Substitutions in a minibinder against a bacterial universal stress protein

Target, a bacterial universal stress protein: MQPKILVALDFLAPAPWAVGYAIRLAARLHLPLVFMGVVSAGGAAWTEGGDSSPENLEEAHKQRLEHVVRQCQEEGVVLEILLSSGPFFQGISQVLDSSDNFRFLVMGAPQETPALETEGFLAAMKDLHQRFRGEILLVREQGKVARLADWEQPNRGRKP

Starting binder: MEEEVEVVQIGGFTVEIFMIAGILVVVVFQAAAGFTEEEIKEIEELLEKAVKRRIKRDFKQRVYIIDAEGKIVVFDLTKKDGKVSVKREEKSR

Folding the sequences together gives this model.
């Protein structure tokens, strides 16, 4: 089975720079890209008090998806799409379990400062990393990329 | 040029289907339940009809859907020489 790249984007806190990076990586490696877009569970579909279930994807989210599709076409990247309204990290874990050969997971990095306030993010990433045999790449807004393993390295003393 | 959007109720789920630049896009808005086998079959039939109606060329695409319980179902969509096939991918493990 050919390996694939998974890129995950939360539409409510999007990191389009991570998607751009994933597309270029897929093009360079000649690998298919799976785009997982998550519409946050903050919508009315979860509660009776909301009165209406979402029945369509918001226009802004469709426009963002269209940019992803067109960029993949420009770069010659085979694109597969999964859209979800469930919990972000749980959905990623399920995709990684259900598909047989992801080589990379790409997603946006939290702001570096303050690093200690990202403990919840790193805990979720640690759980994913234990279940995922490929490489997790965290992408910052300026395009800088770090492997998750480099983030998890212990540092002696205080860090900013 | 936005293509026609189709919104269908299948059991407790709302399914939206549309096209972007030749890619079939499927969105499942979750209810509080997982997919039944009957609902998966209805989605499969919906996808087959969508490919027959919307795709006018040889075509191959995978579509992922996910339910409220985290169950993922994958469909392989193919159109070749006018013949449409929608196959549910069996979990390899």

All structures and effects described here come from computation, and none has been measured by experiment.

Round 1. Following F29Y+Y64V, the binder is predicted to bind much less tightly. In the starting design, binder strand residue F29 rests on the target's E55–L57 loop, while Y64, on another strand, hydrogen-bonds to target E80 and packs against L82. Valine cannot form that side-chain bond, but the variant has no reliable pose and neither substitution can be blamed alone.

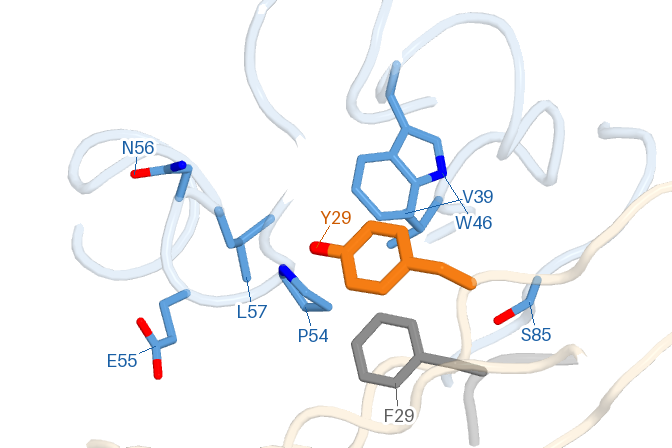
F29Y near target E55, N56 and L57, with the old side chain gray, the new one orange and target residues blue. Each close-up shows one of several predicted models, with close polar atoms joined by dashes; a bond that most other predictions lack is treated as absent in the text.

Round 2. Variant I23L+R62Q behaves in the model as a compromised binder. Strand residue 23 keeps its contact with target V69 and adds I81. On another binder strand, R62 forms a salt bridge with target E80, which the neutral glutamine only grazes. The cost cannot be assigned to either substitution, and both are dropped.

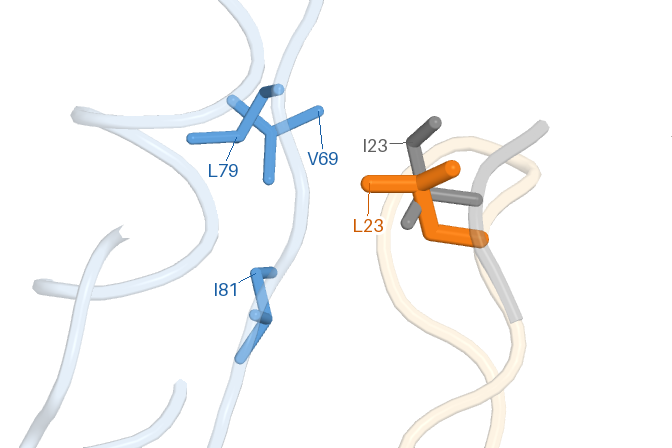
I23L with target V69, L79 and I81.

Round 3. Once E2I is made, the predicted interaction with the target is strengthened. The glutamate in the binder's N-terminal loop has no stable contact, whereas isoleucine lies against target helix residues K62, Q63 and E66, probably using the nonpolar stretches of their side chains. E2I is carried forward.

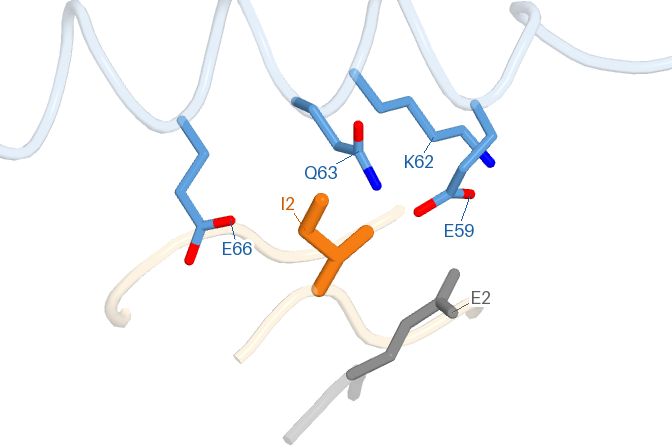
E2I with target E59, K62, Q63 and E66.

Round 4. Following V7T+A31L, the binder is expected to bind far less tightly than the best design so far. Strand position 7 gives up a marginal contact with target E55, and loop position 31 still only brushes target S85. Binder V28 also loses its backbone hydrogen bond to S85, which may contribute to the decline.

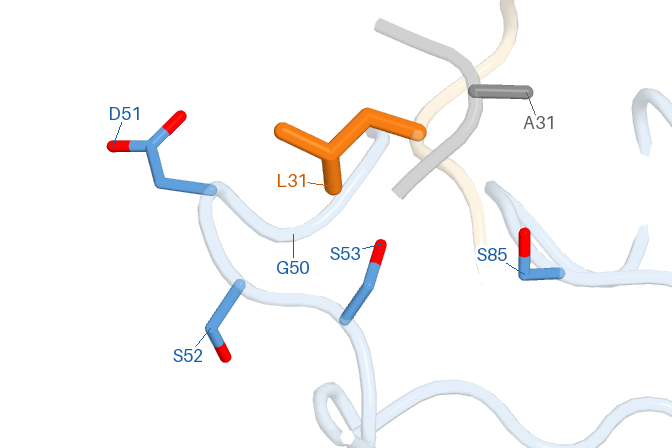
A31L with target G50 to S53 and S85.

Round 5. Variant E4R+K91E is modelled as about equivalent to the best design so far and is not retained. At binder loop position 4, a salt bridge with target K62 gives way to neighboring positive charges. Loop position 91 loses faint contacts with target Q94, D97 and S98. Neither set of contacts appears decisive here.

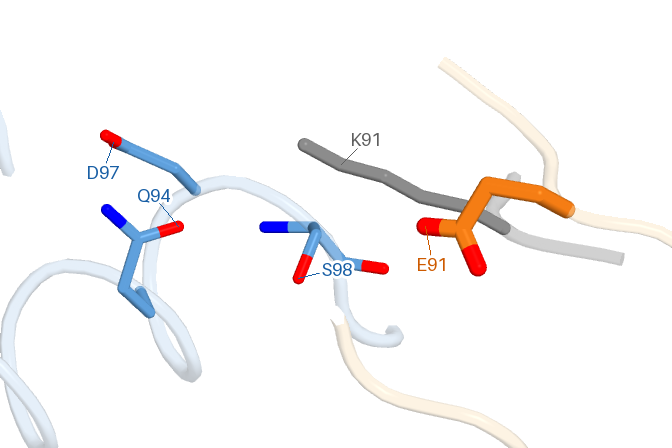
K91E with target Q94, D97 and S98.

Round 6. Once E16L is made, the computed interaction is severely undermined. Binder strand residue E16 packs against target N56, hydrogen-bonds to the L57 backbone and forms a salt bridge with K62. Leucine keeps none of these, suggesting that the site needs a charged hydrogen-bond acceptor. Binder T14 and F29 also lose contacts with that target loop, although F29 gains V39.

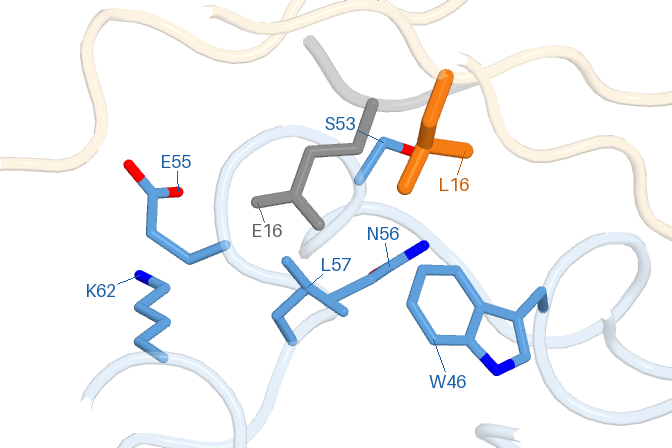
E16L with target E55, N56, L57 and K62.

Round 7. Following I23R, the binder is predicted to bind about as tightly as the best design so far. Arginine keeps the strand's contact with target V69 and trades I81 for L79, hydrogen-bonding to its backbone. Its long aliphatic stem probably stands in for isoleucine. The substitution is not kept.

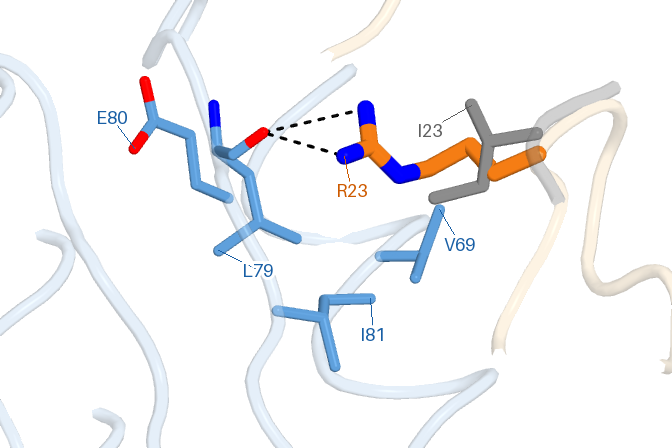
I23R with target V69, L79, E80 and I81.

Round 8. Variant V25I+F29K behaves computationally as a badly compromised binder. Binder strand residue V25 sits against the hydrophobic target residues L65, I81 and L83, and F29 covers the P54–L57 loop. Extra bulk at 25 or loss of the ring at 29 could be responsible, but no dependable pose emerges to distinguish them.

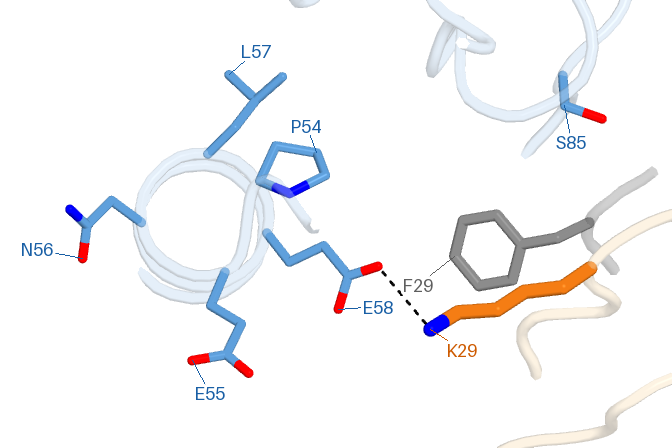
F29K with target P54 to E58 and S85.

Round 9. Once E16D+A31G is made, the predicted interaction is essentially preserved. Aspartate reproduces the contacts of binder E16 with target N56, the L57 backbone and K62, so the carboxylate seems to matter more than its reach. Glycine at loop position 31 sheds only a slight touch on target S85. The best design so far is unchanged.

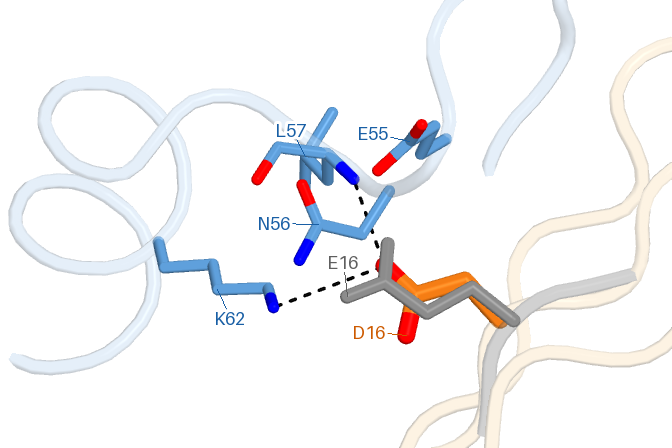
E16D with target E55, N56, L57 and K62.

Round 10. Following Q30W, the binder is expected to bind much less tightly. Binder loop residue Q30 packs against target W46 and S53, whereas tryptophan contacts S85 instead. The large ring may not fit where glutamine lies.

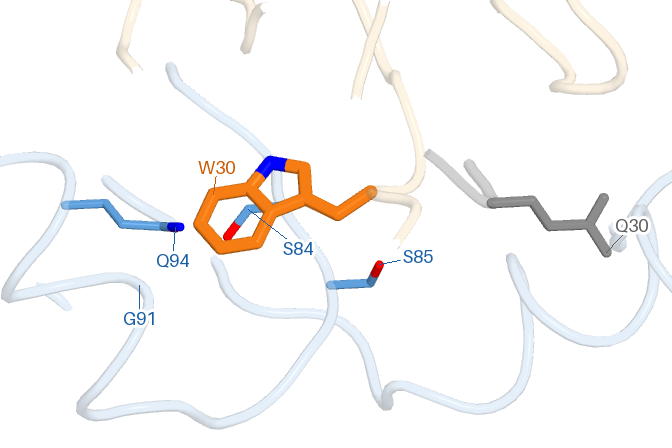
Q30W with target S84, S85, G91 and Q94, the old binder being superposed on the new pose.

Round 11. Variant A32I is modelled as a severely compromised binder. The alanine, in a binder loop, has no persistent target contact, and the variant cannot be placed with confidence. The contacts do not explain the loss, though a bulky branched residue may disturb the loop.

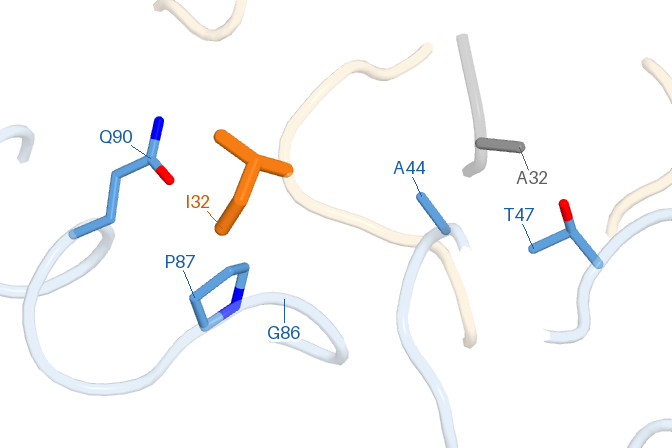
A32I near target A44, T47, G86, P87 and Q90, with the variant superposed on the earlier design's pose.

Round 12. Once I72R is made, the computed interaction is undermined. Binder strand residue I72 rests on target helix residues Q94 and V95. Arginine keeps Q94 and hydrogen-bonds to the D97 backbone, but this apparently fails to repay the lost hydrophobic contact with V95.

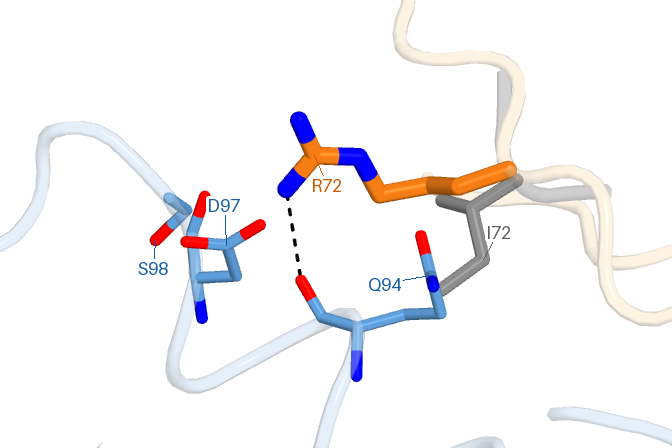
I72R with target Q94, D97 and S98, the old binder being overlaid on the new pose.

Round 13. Following E16S, the binder is predicted to bind far less tightly, and its pose is uncertain. Serine is polar but short and uncharged, so it cannot replace the salt bridge to target K62. Together with the leucine and aspartate variants, this points to a need for a carboxylate at binder position 16.

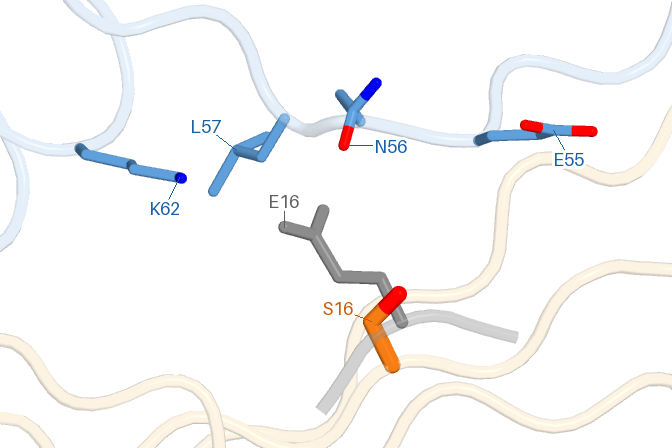
E16S with target E55, N56, L57 and K62.

Round 14. Variant V27Y behaves in the model as an improved binder. At this strand position, valine contacts target L57 and L83. Tyrosine keeps both, extends to V39, N56 and S84, and hydrogen-bonds to the P54 backbone. Filling the space between the target's loop and strands seems to outweigh losses nearby, including the bond from binder V28 to target S85. V27Y joins E2I in the best design so far.

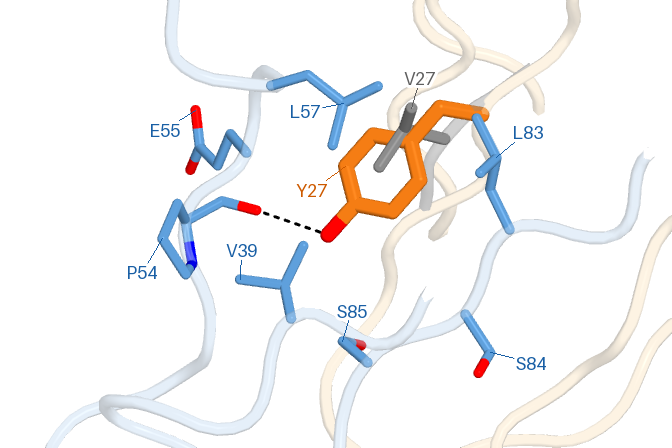
V27Y with target V39, P54, E55, L57, L83, S84 and S85.

Round 15. Once R62I is made, the predicted interaction is about the same as in the best design so far. Isoleucine still packs against target E80, losing the salt bridge but also the nearby like charge of target K4, and these effects may cancel. The bridge therefore seems dispensable, which cautions against blaming its loss alone for round 2. R62 is retained.

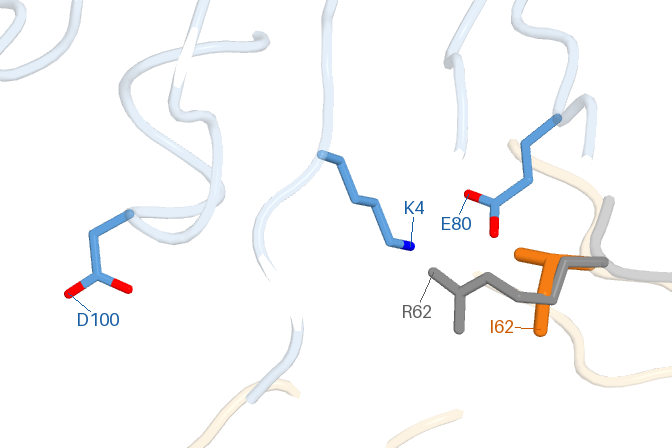
R62I with target K4, E80 and D100.

Round 16. Following I2Q, the binder is expected to bind less tightly. Glutamine, like the original glutamate, makes no lasting contact, so the packing against target K62, Q63 and E66 disappears. The backbone hydrogen bond from binder M1 to target E66 goes too. This supports a hydrophobic residue at position 2.

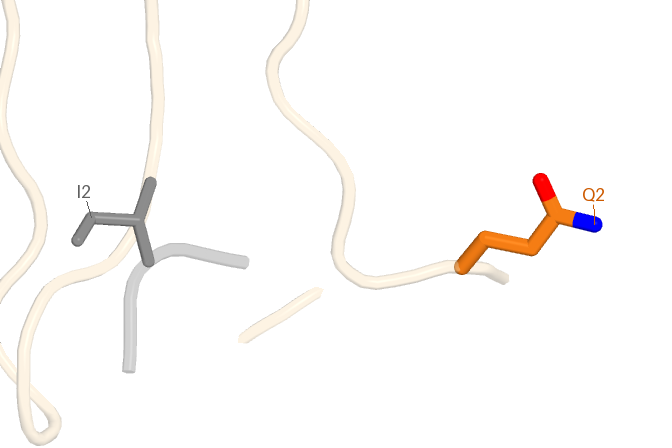
I2Q, with the old binder overlaid on the new pose and no target residue near enough to draw.

Round 17. Variant A21N+I66K is modelled as an improved binder. In a binder loop, N21 gives up alanine's packing on target R70, keeps the backbone hydrogen bond to Q73 and adds one through its side chain. At strand position 66, lysine trades target S84 for L82, G91 and V95 and hydrogen-bonds to Q94, as does the backbone of binder A68. Either substitution may account for the gain, and both are carried forward.

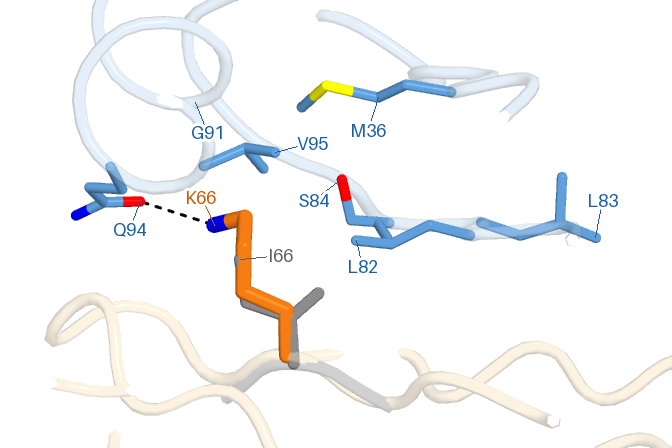
I66K with target L82, L83, S84, G91, Q94 and V95.

Round 18. Once M1K is made, the computed interaction is preserved at about the level of the best design so far. The binder's first residue hydrogen-bonds to target E66 through its backbone in both versions, which probably explains the indifference to the side chain. M1 stays.

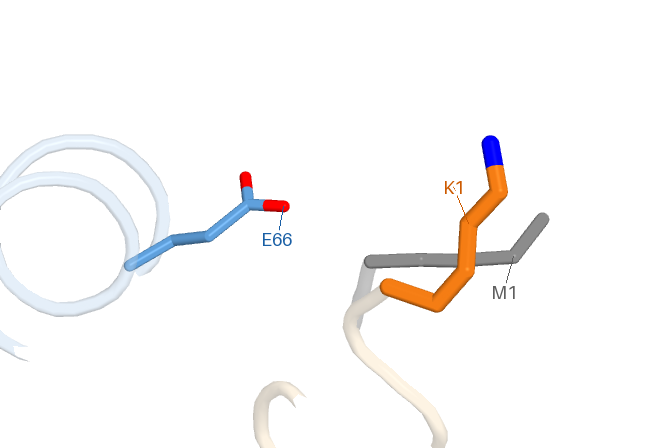
M1K with target E66.

The best design overall is that of round 17, carrying E2I+A21N+V27Y+I66K. It has a confidently modelled interface and is predicted to bind much more tightly than the starting binder.

Final binder: MIEEVEVVQIGGFTVEIFMINGILVVYVFQAAAGFTEEEIKEIEELLEKAVKRRIKRDFKQRVYIKDAEGKIVVFDLTKKDGKVSVKREEKSR

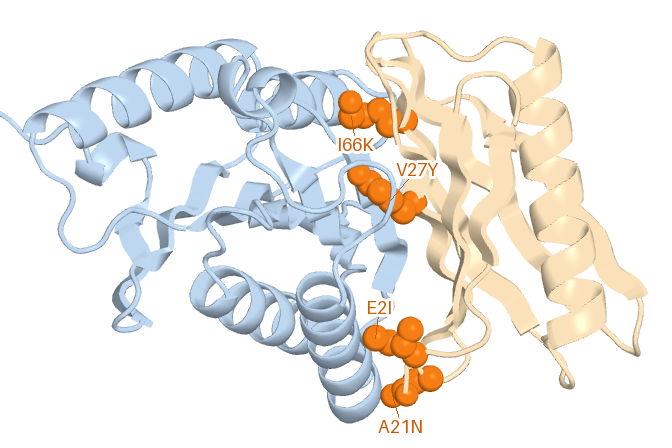
The final complex, with the target pale blue, the binder pale orange and side chains that differ from the start as orange spheres.

Against this target, the predictions favor a binder whose strands present a hydrophobic face with polar anchors around it. Binder F18, I20, I23 and V25 cover target L57, L65, V69, I81 and L83. The clearest preferences are a carboxylate at binder position 16 for target K62 and the L57 backbone, tyrosine at 27 between target L83 and the P54–L57 loop, and hydrophobic residues at 2 and 72 for the target helices. Asparagine at 21 and lysine at 66, which hydrogen-bond to target Q73 and Q94, are supported only as a pair.

The predictions argue against uncharged residues at binder position 16, polar ones at 2, arginine at 72 and added bulk at loop positions 30 and 32. Binder V25, F29 and Y64 are best left in place, although they were altered only in double substitutions. Positions 1, 23 and 62 each tolerate a chemically different side chain with no predicted gain.